Interviewer: The target is a bacterial PIN domain-containing protein, with this sequence: MSQLLLDTHSFLWWLENDAALGERARAEIACAENPVFVSAASFWEIGTKRSPGKLEAPGDLQDVLSEDNFLGLPLQVAHAALAGVLPLHHRGPFDRMLVAQSMIEDLPLVTADRQLHVYDIPILDACS

The starting minibinder is: SLDELKKFPLEDPNGAALALIFLGAELIGAKITDKEEVEKAKEIFKKILEKNYDYLKEEFPDEVEFFEEFIKQ

Here is the predicted structure of the unmutated complex.
């Protein structure tokens, strides 16, 4: 049994039933014995970029999580502090925040981004 | 909480960007509707922008635009 943290794209692919999310990754996410977390940072990123100029109400996102039995993962100062000292590696602050949460909360990260392997965290390839 | 944002190095562009993300996530995650907390969030956003507006507007235009509208409420 593995606890999983979805990156923003993996979460969107799941919600949209997008074929970019591989069959193995989809099976792991769908497994009832694997708790699945989605970061508050991902909700913020989705809200600002998917509906430019408007941010969706937070309650709608919690309803989405409940339908799939996913858990919200709030941000803590410790996550941001670690993200602030992580090597940049051409990665933006949203990515570094998720990597920091993966490290501190001991959650394997579900991502298709091979560049995140440089941070030496457990990764489940979202395309597998 | 919003009080934890005092620990961010807002003078640094990277610190300001992380503070902006943290503030947005707190507003969404905590479902902040209390008047005092809303006003606190507005003041913190102004502090985040104080020394790094051009950088944040260029790199995070959607997030900055959200907070600029948020302040007007």
């Amino acid at each position: 049994m593995s606890q999983l943290l979805l990156d923003t794209h993996s979460f969107l692919w799941w919600l949209e039933n997008d074929a970019a999310l591989g069959e193995r990754a989809r099976a792991e996410i769908a497994c009832a014995e694997n708790p699945v977390f989605v970061s508050a940072a991902s909700f913020w990123e989705i809200g600002t970029k998917r509906s430019p100029g408007k941010l969706e109400a937070p309650g709608d996102l919690q309803d989405v999580l409940s339908e799939d039995n996913f858990l919200g993962l709030p941000l803590q100062v410790a996550h941001a502090a670690l993200a602030g000292v992580l090597p940049l590696h051409h990665r933006g602050p949203f990515d570094r925040m998720l990597v920091a949460q993966s490290m501190i909360e001991d959650l394997p990260l579900v991502t298709a981004d091979r560049q995140l392997h440089v941070y030496d965290i457990p990764i489940l390839d979202a395309c597998s | 909480s919003l009080d934890e944002l005092k620990k961010f190095p807002l003078e640094d562009p990277n610190g300001a960007a992380l503070a902006l993300i943290f503030l947005g996530a707190e507003l969404i995650g905590a479902k902040i509707t209390d008047k005092e907390e809303v006003e606190k969030a507005k003041e913190i956003f102004k502090k985040i922008l104080e020394k790094n507006y051009d950088y944040l507007k260029e790199e995070f235009p959607d997030e900055v635009e959200f907070f600029e509208e948020f302040i007007k409420q």

Designer: Every structure and binding outcome here is a computed prediction, not a measurement.

Interviewer: Binder F66, in helix 5, rests against target W44 and L55. Is the effect of F66Y on affinity positive, negative, or null?

Designer: About null, as predicted, so the starting design remains our reference. Tyrosine meets the same residues, which suggests that its ring does the same job and the hydroxyl adds little.

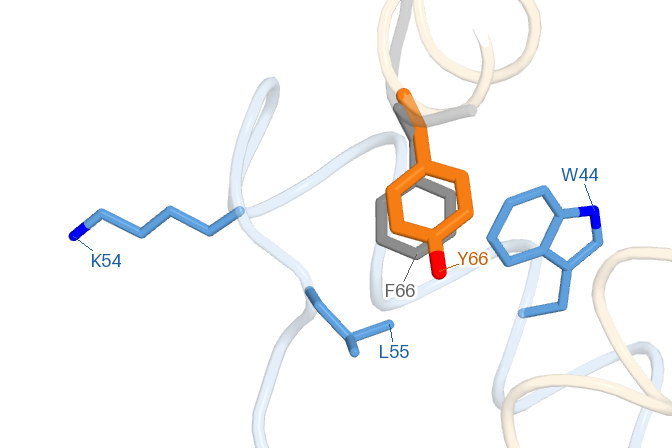
F66Y beside target W44, K54 and L55, with the old side chain gray, the new one orange and target residues blue. Here and below, any dashes link polar atoms that lie close in one sampled model; the description keeps to bonds found in a majority of the models.

Interviewer: Binder L27, in helix 2, has no stable target contact, and loop residue K31 grazes target G59 and Q62. Should L27K/K31E be avoided?

Designer: Yes, predicted binding drops, and the binder has no reliable placement. Both changes alter charge, but those sparse contacts don't explain the loss.

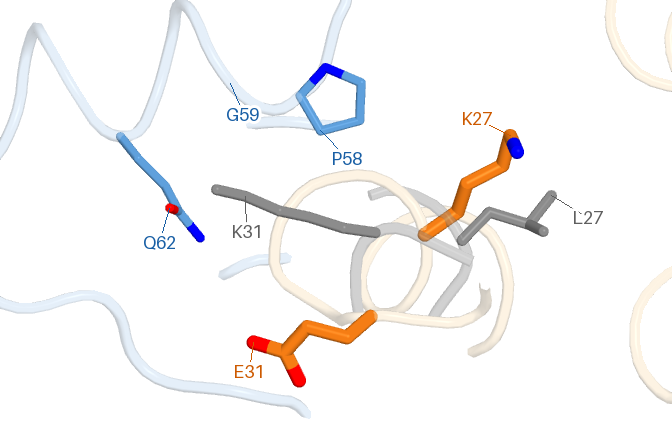
L27K/K31E laid onto the earlier design's pose, with target P58, G59 and Q62.

Interviewer: Binder loop residue F8 lies against target A80, and binder F66 against target W44 and L55. Which direction does binding move with F8M/F66V?

Designer: Upward in the prediction, making this the reference. M8 keeps target A80, V66 meets target W44, G53, K54 and L55, and binder F60 gains target F94. Flexible methionine may fit better than a rigid ring, but this variant can't separate the two changes.

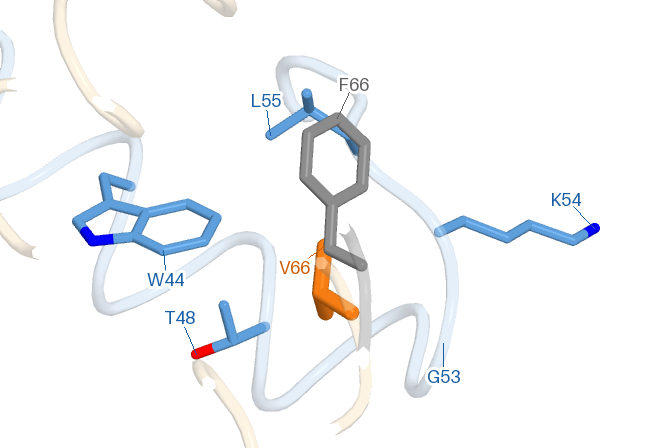
F66V with target W44, T48, G53, K54 and L55.

Interviewer: Binder L20, in helix 2, only brushes target W44. Is L20A worth synthesizing for tighter binding?

Designer: No, it is predicted to bind far worse, with no dependable pose. So light a contact hardly explains that; leucine may instead support the binder's own fold.

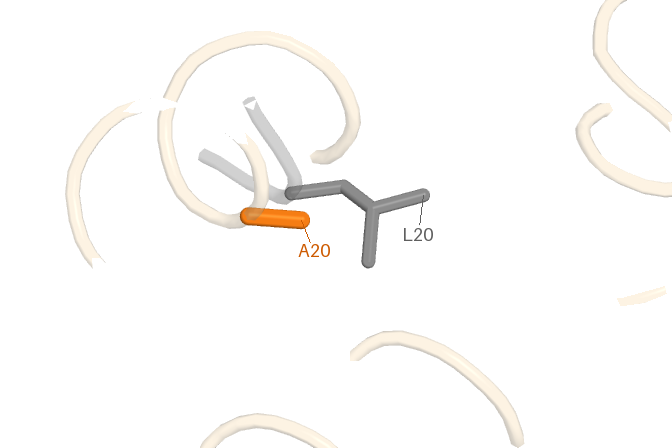
L20A, with no target residue near enough to draw.

Interviewer: Binder M8 touches target A80, and binder F67, in helix 5, leans on target W44. Does M8F/F67Q reduce affinity?

Designer: Yes, predicted affinity falls sharply, and the binder's position becomes uncertain. Polar glutamine is probably a poor substitute for a ring against tryptophan, though M8F could share the blame.

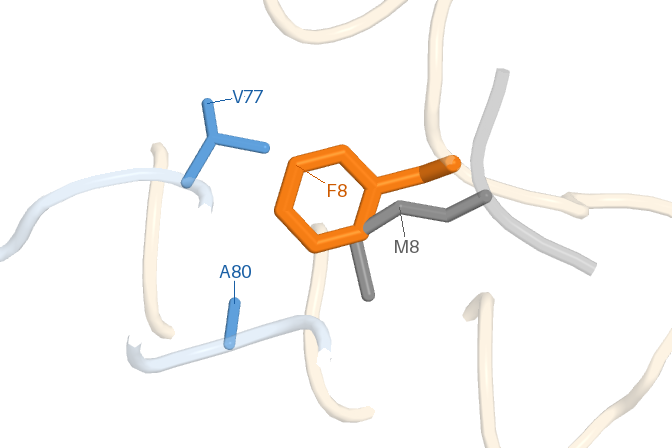
M8F with target V77 and A80.

Interviewer: Binder G24, in helix 2, skims target W44 and L55, while binder E69, in helix 5, skims target G53. Is the effect of G24F/E69H positive, negative, or null?

Designer: Strongly negative in the model, with no settled pose. A phenyl ring may not fit where glycine sat, but the histidine's part is unresolved.

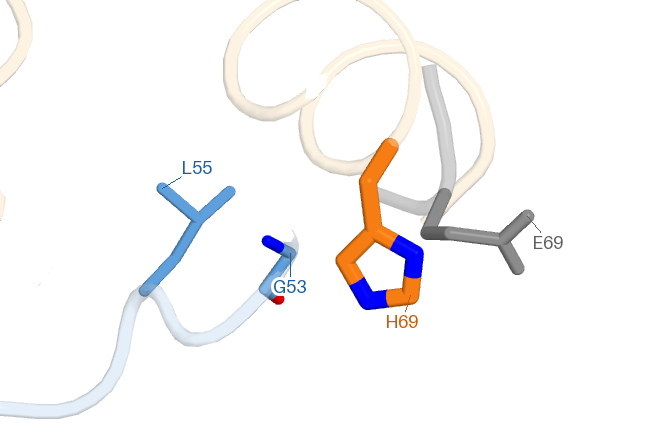
E69H with target G53 and L55.

Interviewer: In binder helix 2, A25 sits against target A40 and L75, and I28 against target W44, L55, E56 and A57. Should A25L/I28A be avoided?

Designer: Yes, modelled binding drops steeply, and no trustworthy pose emerges. Leucine could crowd a tight spot, alanine could leave a hydrophobic gap, or both.

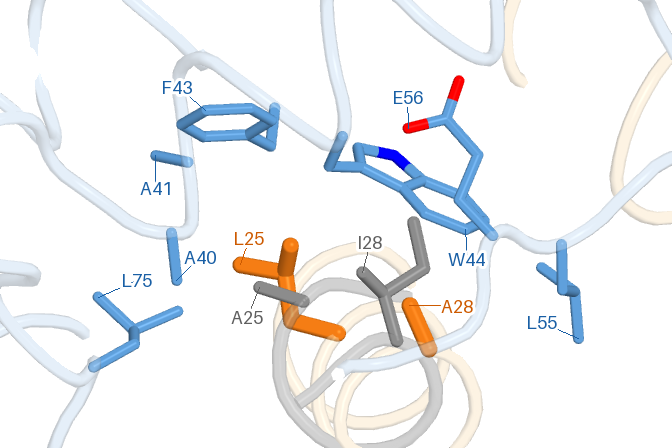
A25L/I28A with target A40, A41, F43, W44, L55, E56 and L75.

Interviewer: Binder A30 is in a loop, with no lasting target contact. Which direction does binding move with A30G?

Designer: Far upward, by prediction, so the reference now carries F8M/A30G/F66V. G30 makes no lasting contact either. Elsewhere, binder L5 gains target V77, and binder E26 settles against target L75 and hydrogen-bonds to its backbone. Binder L27, I28 and V66 lose target L55, A57 and G53, respectively. Glycine permits backbone angles that alanine disfavors, so it may let the loop relax and helix 2 reseat.

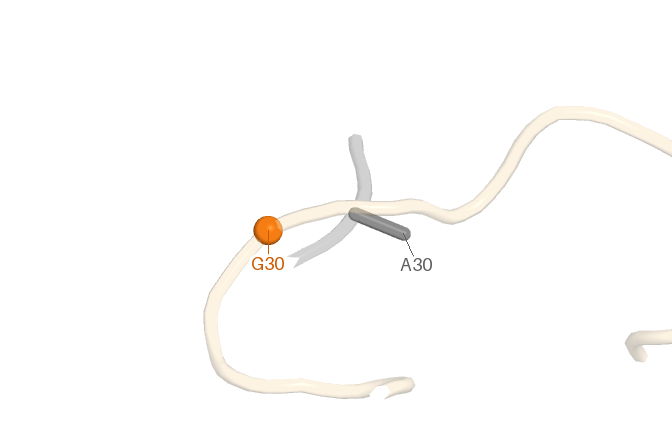
A30G, with no target residue near enough to draw.

Interviewer: Binder I21, in helix 2, nestles against target P93, F94 and M97. Is I21A worth making for tighter binding?

Designer: No, expect much weaker binding; the model can't place the binder reliably. Alanine is probably too short to cover that hydrophobic patch.

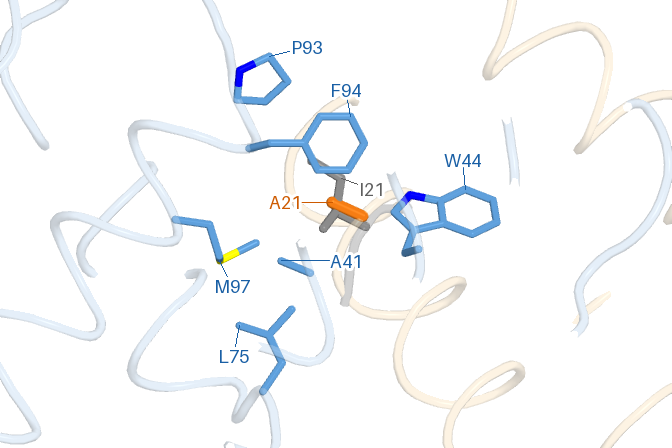
I21A with target A41, W44, L75, P93, F94 and M97.

Interviewer: Binder M8 now touches target A80 and A81. Does M8F alone reduce affinity?

Designer: Yes, computed affinity decreases greatly. F8 keeps only target A80, and the pose shifts. Binder L5 and E26 lose their hold on target V77 and L75, while binder I28, E63 and V66 pick up target A57, F94 and T48, respectively. Methionine likely molds to this alanine surface in a way a rigid ring can't.

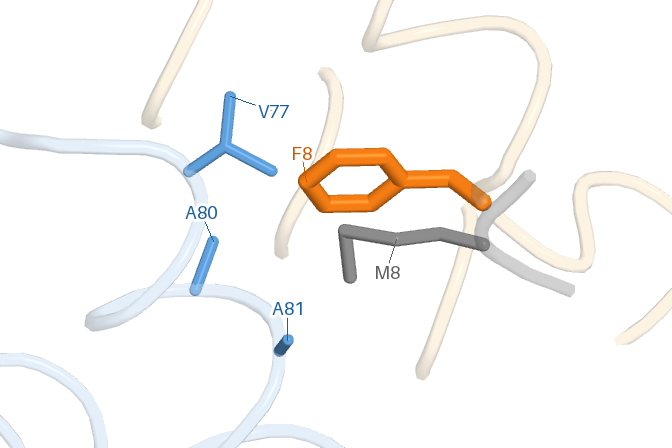
M8F with target V77, A80 and A81.

Interviewer: Binder G24 now grazes only target W44. Is the effect of G24I positive, negative, or null?

Designer: Predicted to be very negative, with no convincing pose. This time position 24 changes alone, supporting the idea that bulk there keeps helix 2 from seating.

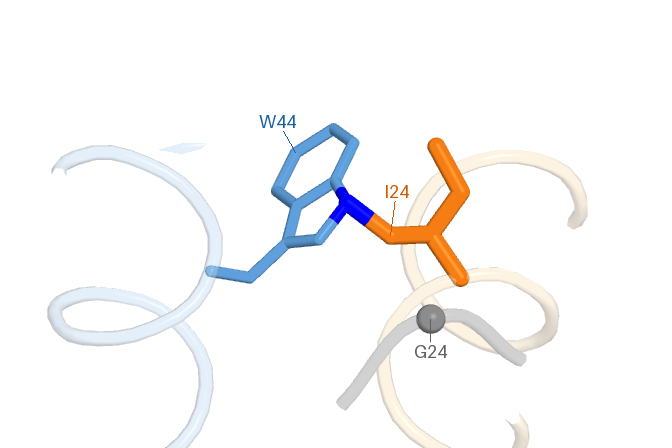
G24I with target W44.

Interviewer: Should G24D, at that same glycine beside target W44, be avoided?

Designer: Yes, predicted binding drops heavily, and the placement is again uncertain. Aromatic, branched and acidic replacements have all appeared in much poorer variants, so lack of room is a likelier reason than any particular chemistry.

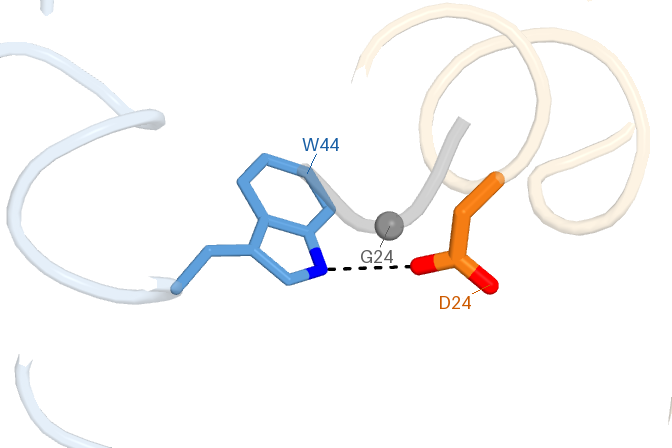
G24D with target W44.

Interviewer: Binder loop residue F60 covers target P93 and F94. Which direction does binding move with F60Y?

Designer: Far downward in the model. Y60 retains target P93 but loses F94. Binder L5 and E26 also let go of target V77 and L75, although binder V66 gains target L55. The hydroxyl may be costly to bury against this nonpolar patch.

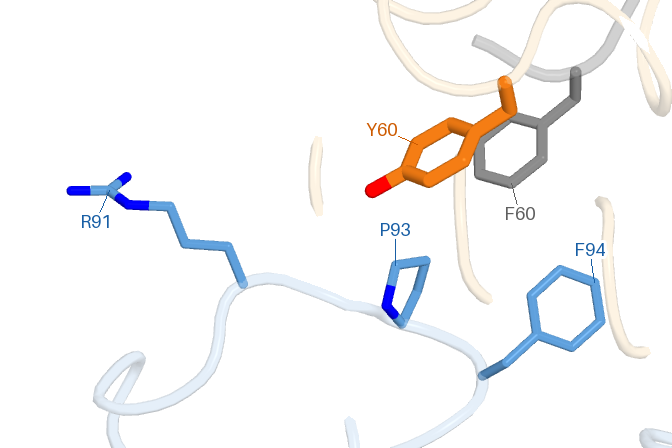
F60Y with target R91, P93 and F94.

Interviewer: Back to binder I21, against target P93, F94 and M97. Is I21W worth synthesizing for tighter binding?

Designer: No, it is expected to bind far worse. Tryptophan keeps those partners and adds target W44, but the binder moves. Binder I28 gains target F43, and binder D62 and E63 reach target P93. Meanwhile binder L5 and M8 lose target V77 and A80, and binder N14 loses its hydrogen bond to the backbone of target G84. Taken with I21A, this suggests a site sized for a medium side chain.

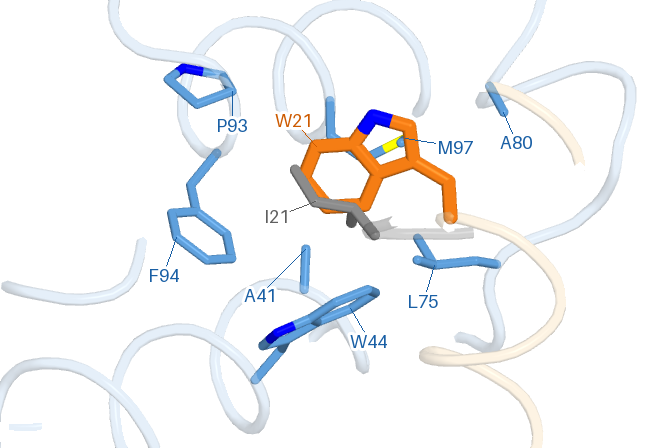
I21W with target A41, W44, L75, A80, P93, F94 and M97.

Interviewer: Binder V66 now rests on target W44 alone. Does V66F reduce affinity?

Designer: No, predicted affinity increases, and the reference becomes the starting design plus F8M/A30G. F66 spans target W44 and L55, binder M8 gains target V77, and binder I28 gains target F43 and L61, though binder E26 loses its contact and hydrogen bond with target L75. The ring probably covers this hydrophobic surface better than valine, which hints that F8M drove the earlier paired gain.

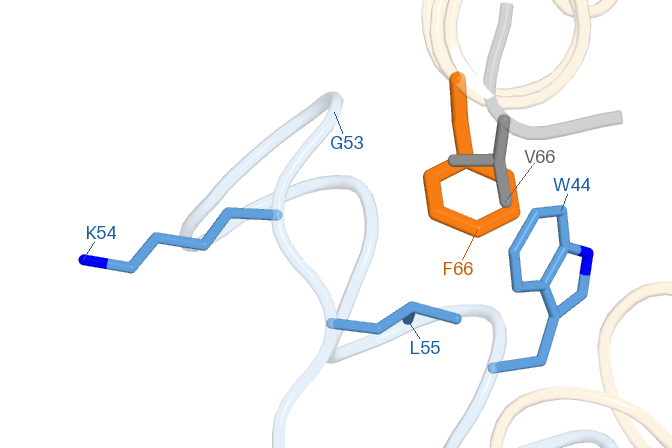
V66F with target W44, G53, K54 and L55.

Interviewer: Binder M8 contacts target V77 and A80, and binder I28 contacts target F43, W44, L55 and L61. Is the effect of M8F/I28V positive, negative, or null?

Designer: Strongly negative, as computed. F8 keeps only target A80, and V28 only target F43 and W44. M8F has already fared badly alone, and valine's shorter reach may add to the loss.

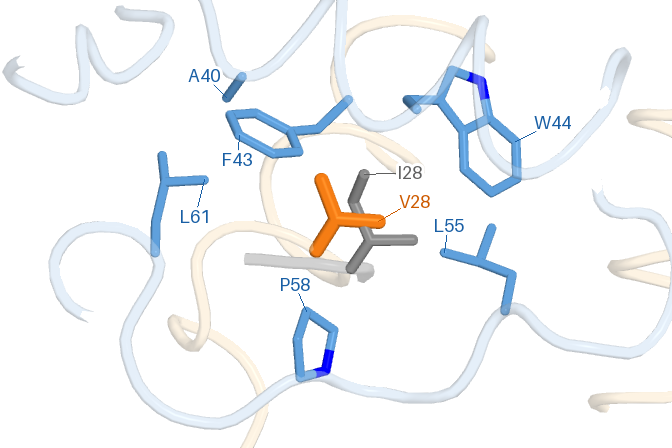
I28V with target A40, F43, W44, L55, P58 and L61.

Interviewer: Binder K31 now brushes target P74, and binder F66 lies on target W44 and L55. Should K31Y/F66L be avoided?

Designer: Yes, modelled binding falls a long way, and the pose changes. Y31 presses on target P74, while L66 moves to target E45, T48, K49 and F94. Binder F45 reaches target W44, which binder E63 leaves for target P93 and F94. Binder I28 and F60 lose target L61 and F94, respectively. Either change might be pulling the binder into a poorer fit.

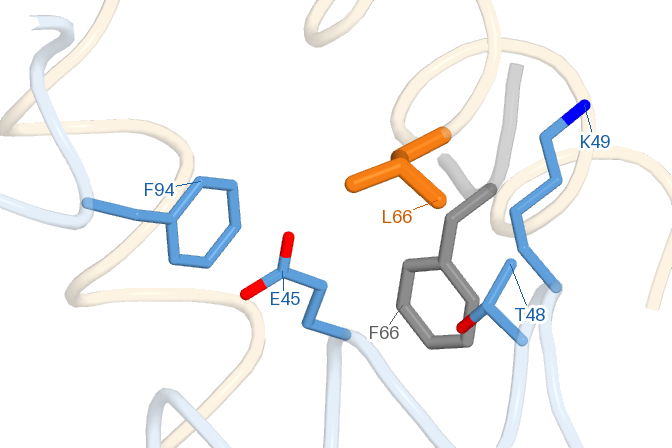
F66L with target E45, T48, K49 and F94, the old binder laid onto the new pose.

Interviewer: Binder loop residue L10 has no consistent target contact, while I28 sits among target F43, W44, L55 and L61. Is L10F/I28V worth making for tighter binding?

Designer: No, it is predicted to bind worse. F10 finds no consistent partner either, and V28 holds only target W44. Isoleucine's extra carbon plausibly helps fill this site, though an indirect effect of L10F can't be excluded.

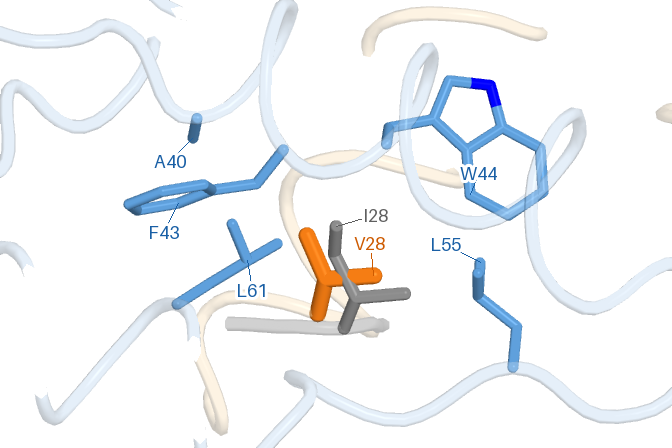
I28V with target A40, F43, W44, L55 and L61.

Interviewer: Binder L20 lightly touches target W44, and binder F60 lies against target P93 and F94. Does L20V/F60Y reduce affinity?

Designer: Yes, predicted affinity decreases sharply. V20 still grazes target W44, and Y60 again loses target F94. F60Y could account for the drop, given how it fared alone, but valine may also suit the helix less well than leucine.

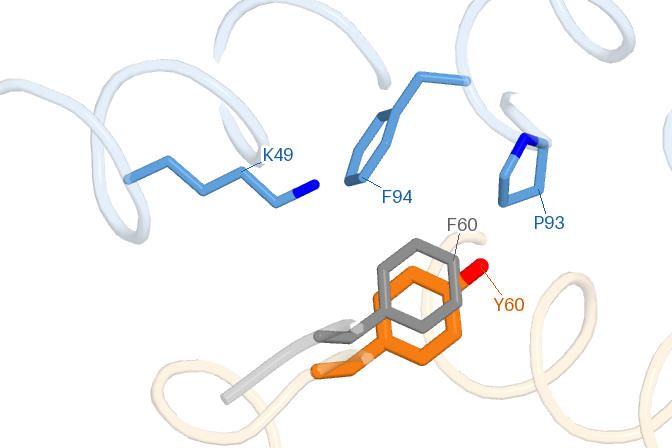
F60Y with target K49, P93 and F94.

Interviewer: Which design comes out best overall?

Designer: The one carrying F8M/A30G, with phenylalanine restored at 66. It is predicted to bind far better than the start, and its interface is modelled with confidence.

Its sequence is: SLDELKKMPLEDPNGAALALIFLGAELIGGKITDKEEVEKAKEIFKKILEKNYDYLKEEFPDEVEFFEEFIKQ

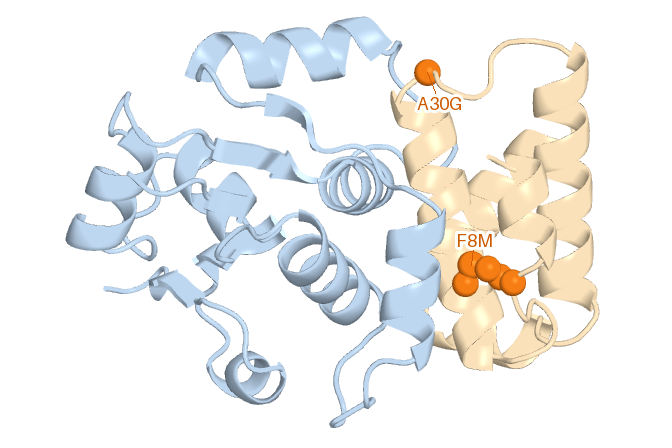
The final complex, with the target pale blue, the binder pale orange and side chains that differ from the start as orange spheres.

Interviewer: What does this target want from a binder?

Designer: The predictions favor closely fitted hydrophobic side chains on three patches. At target P93, F94 and M97, they favor a medium-sized isoleucine at binder position 21, with phenylalanine rather than tyrosine at 60. Around target W44 and L55, they favor isoleucine at 28 and aromatic rings at 66 and 67, though the evidence for 28 and 67 comes from paired changes. At target V77 and A80, they favor flexible methionine at 8.

Binder L18 and F22 add hydrophobic contact, and binder N14 hydrogen-bonds to target R96 and the backbone of target G84, but no variant tests those positions. Small residues appear to matter too: the predictions favor glycine at binder positions 24 and 30, and perhaps alanine at 25.

They argue against adding a side chain at 24, making 21 much smaller or larger, putting phenylalanine at 8, or trimming binder L20, even though it scarcely meets the target.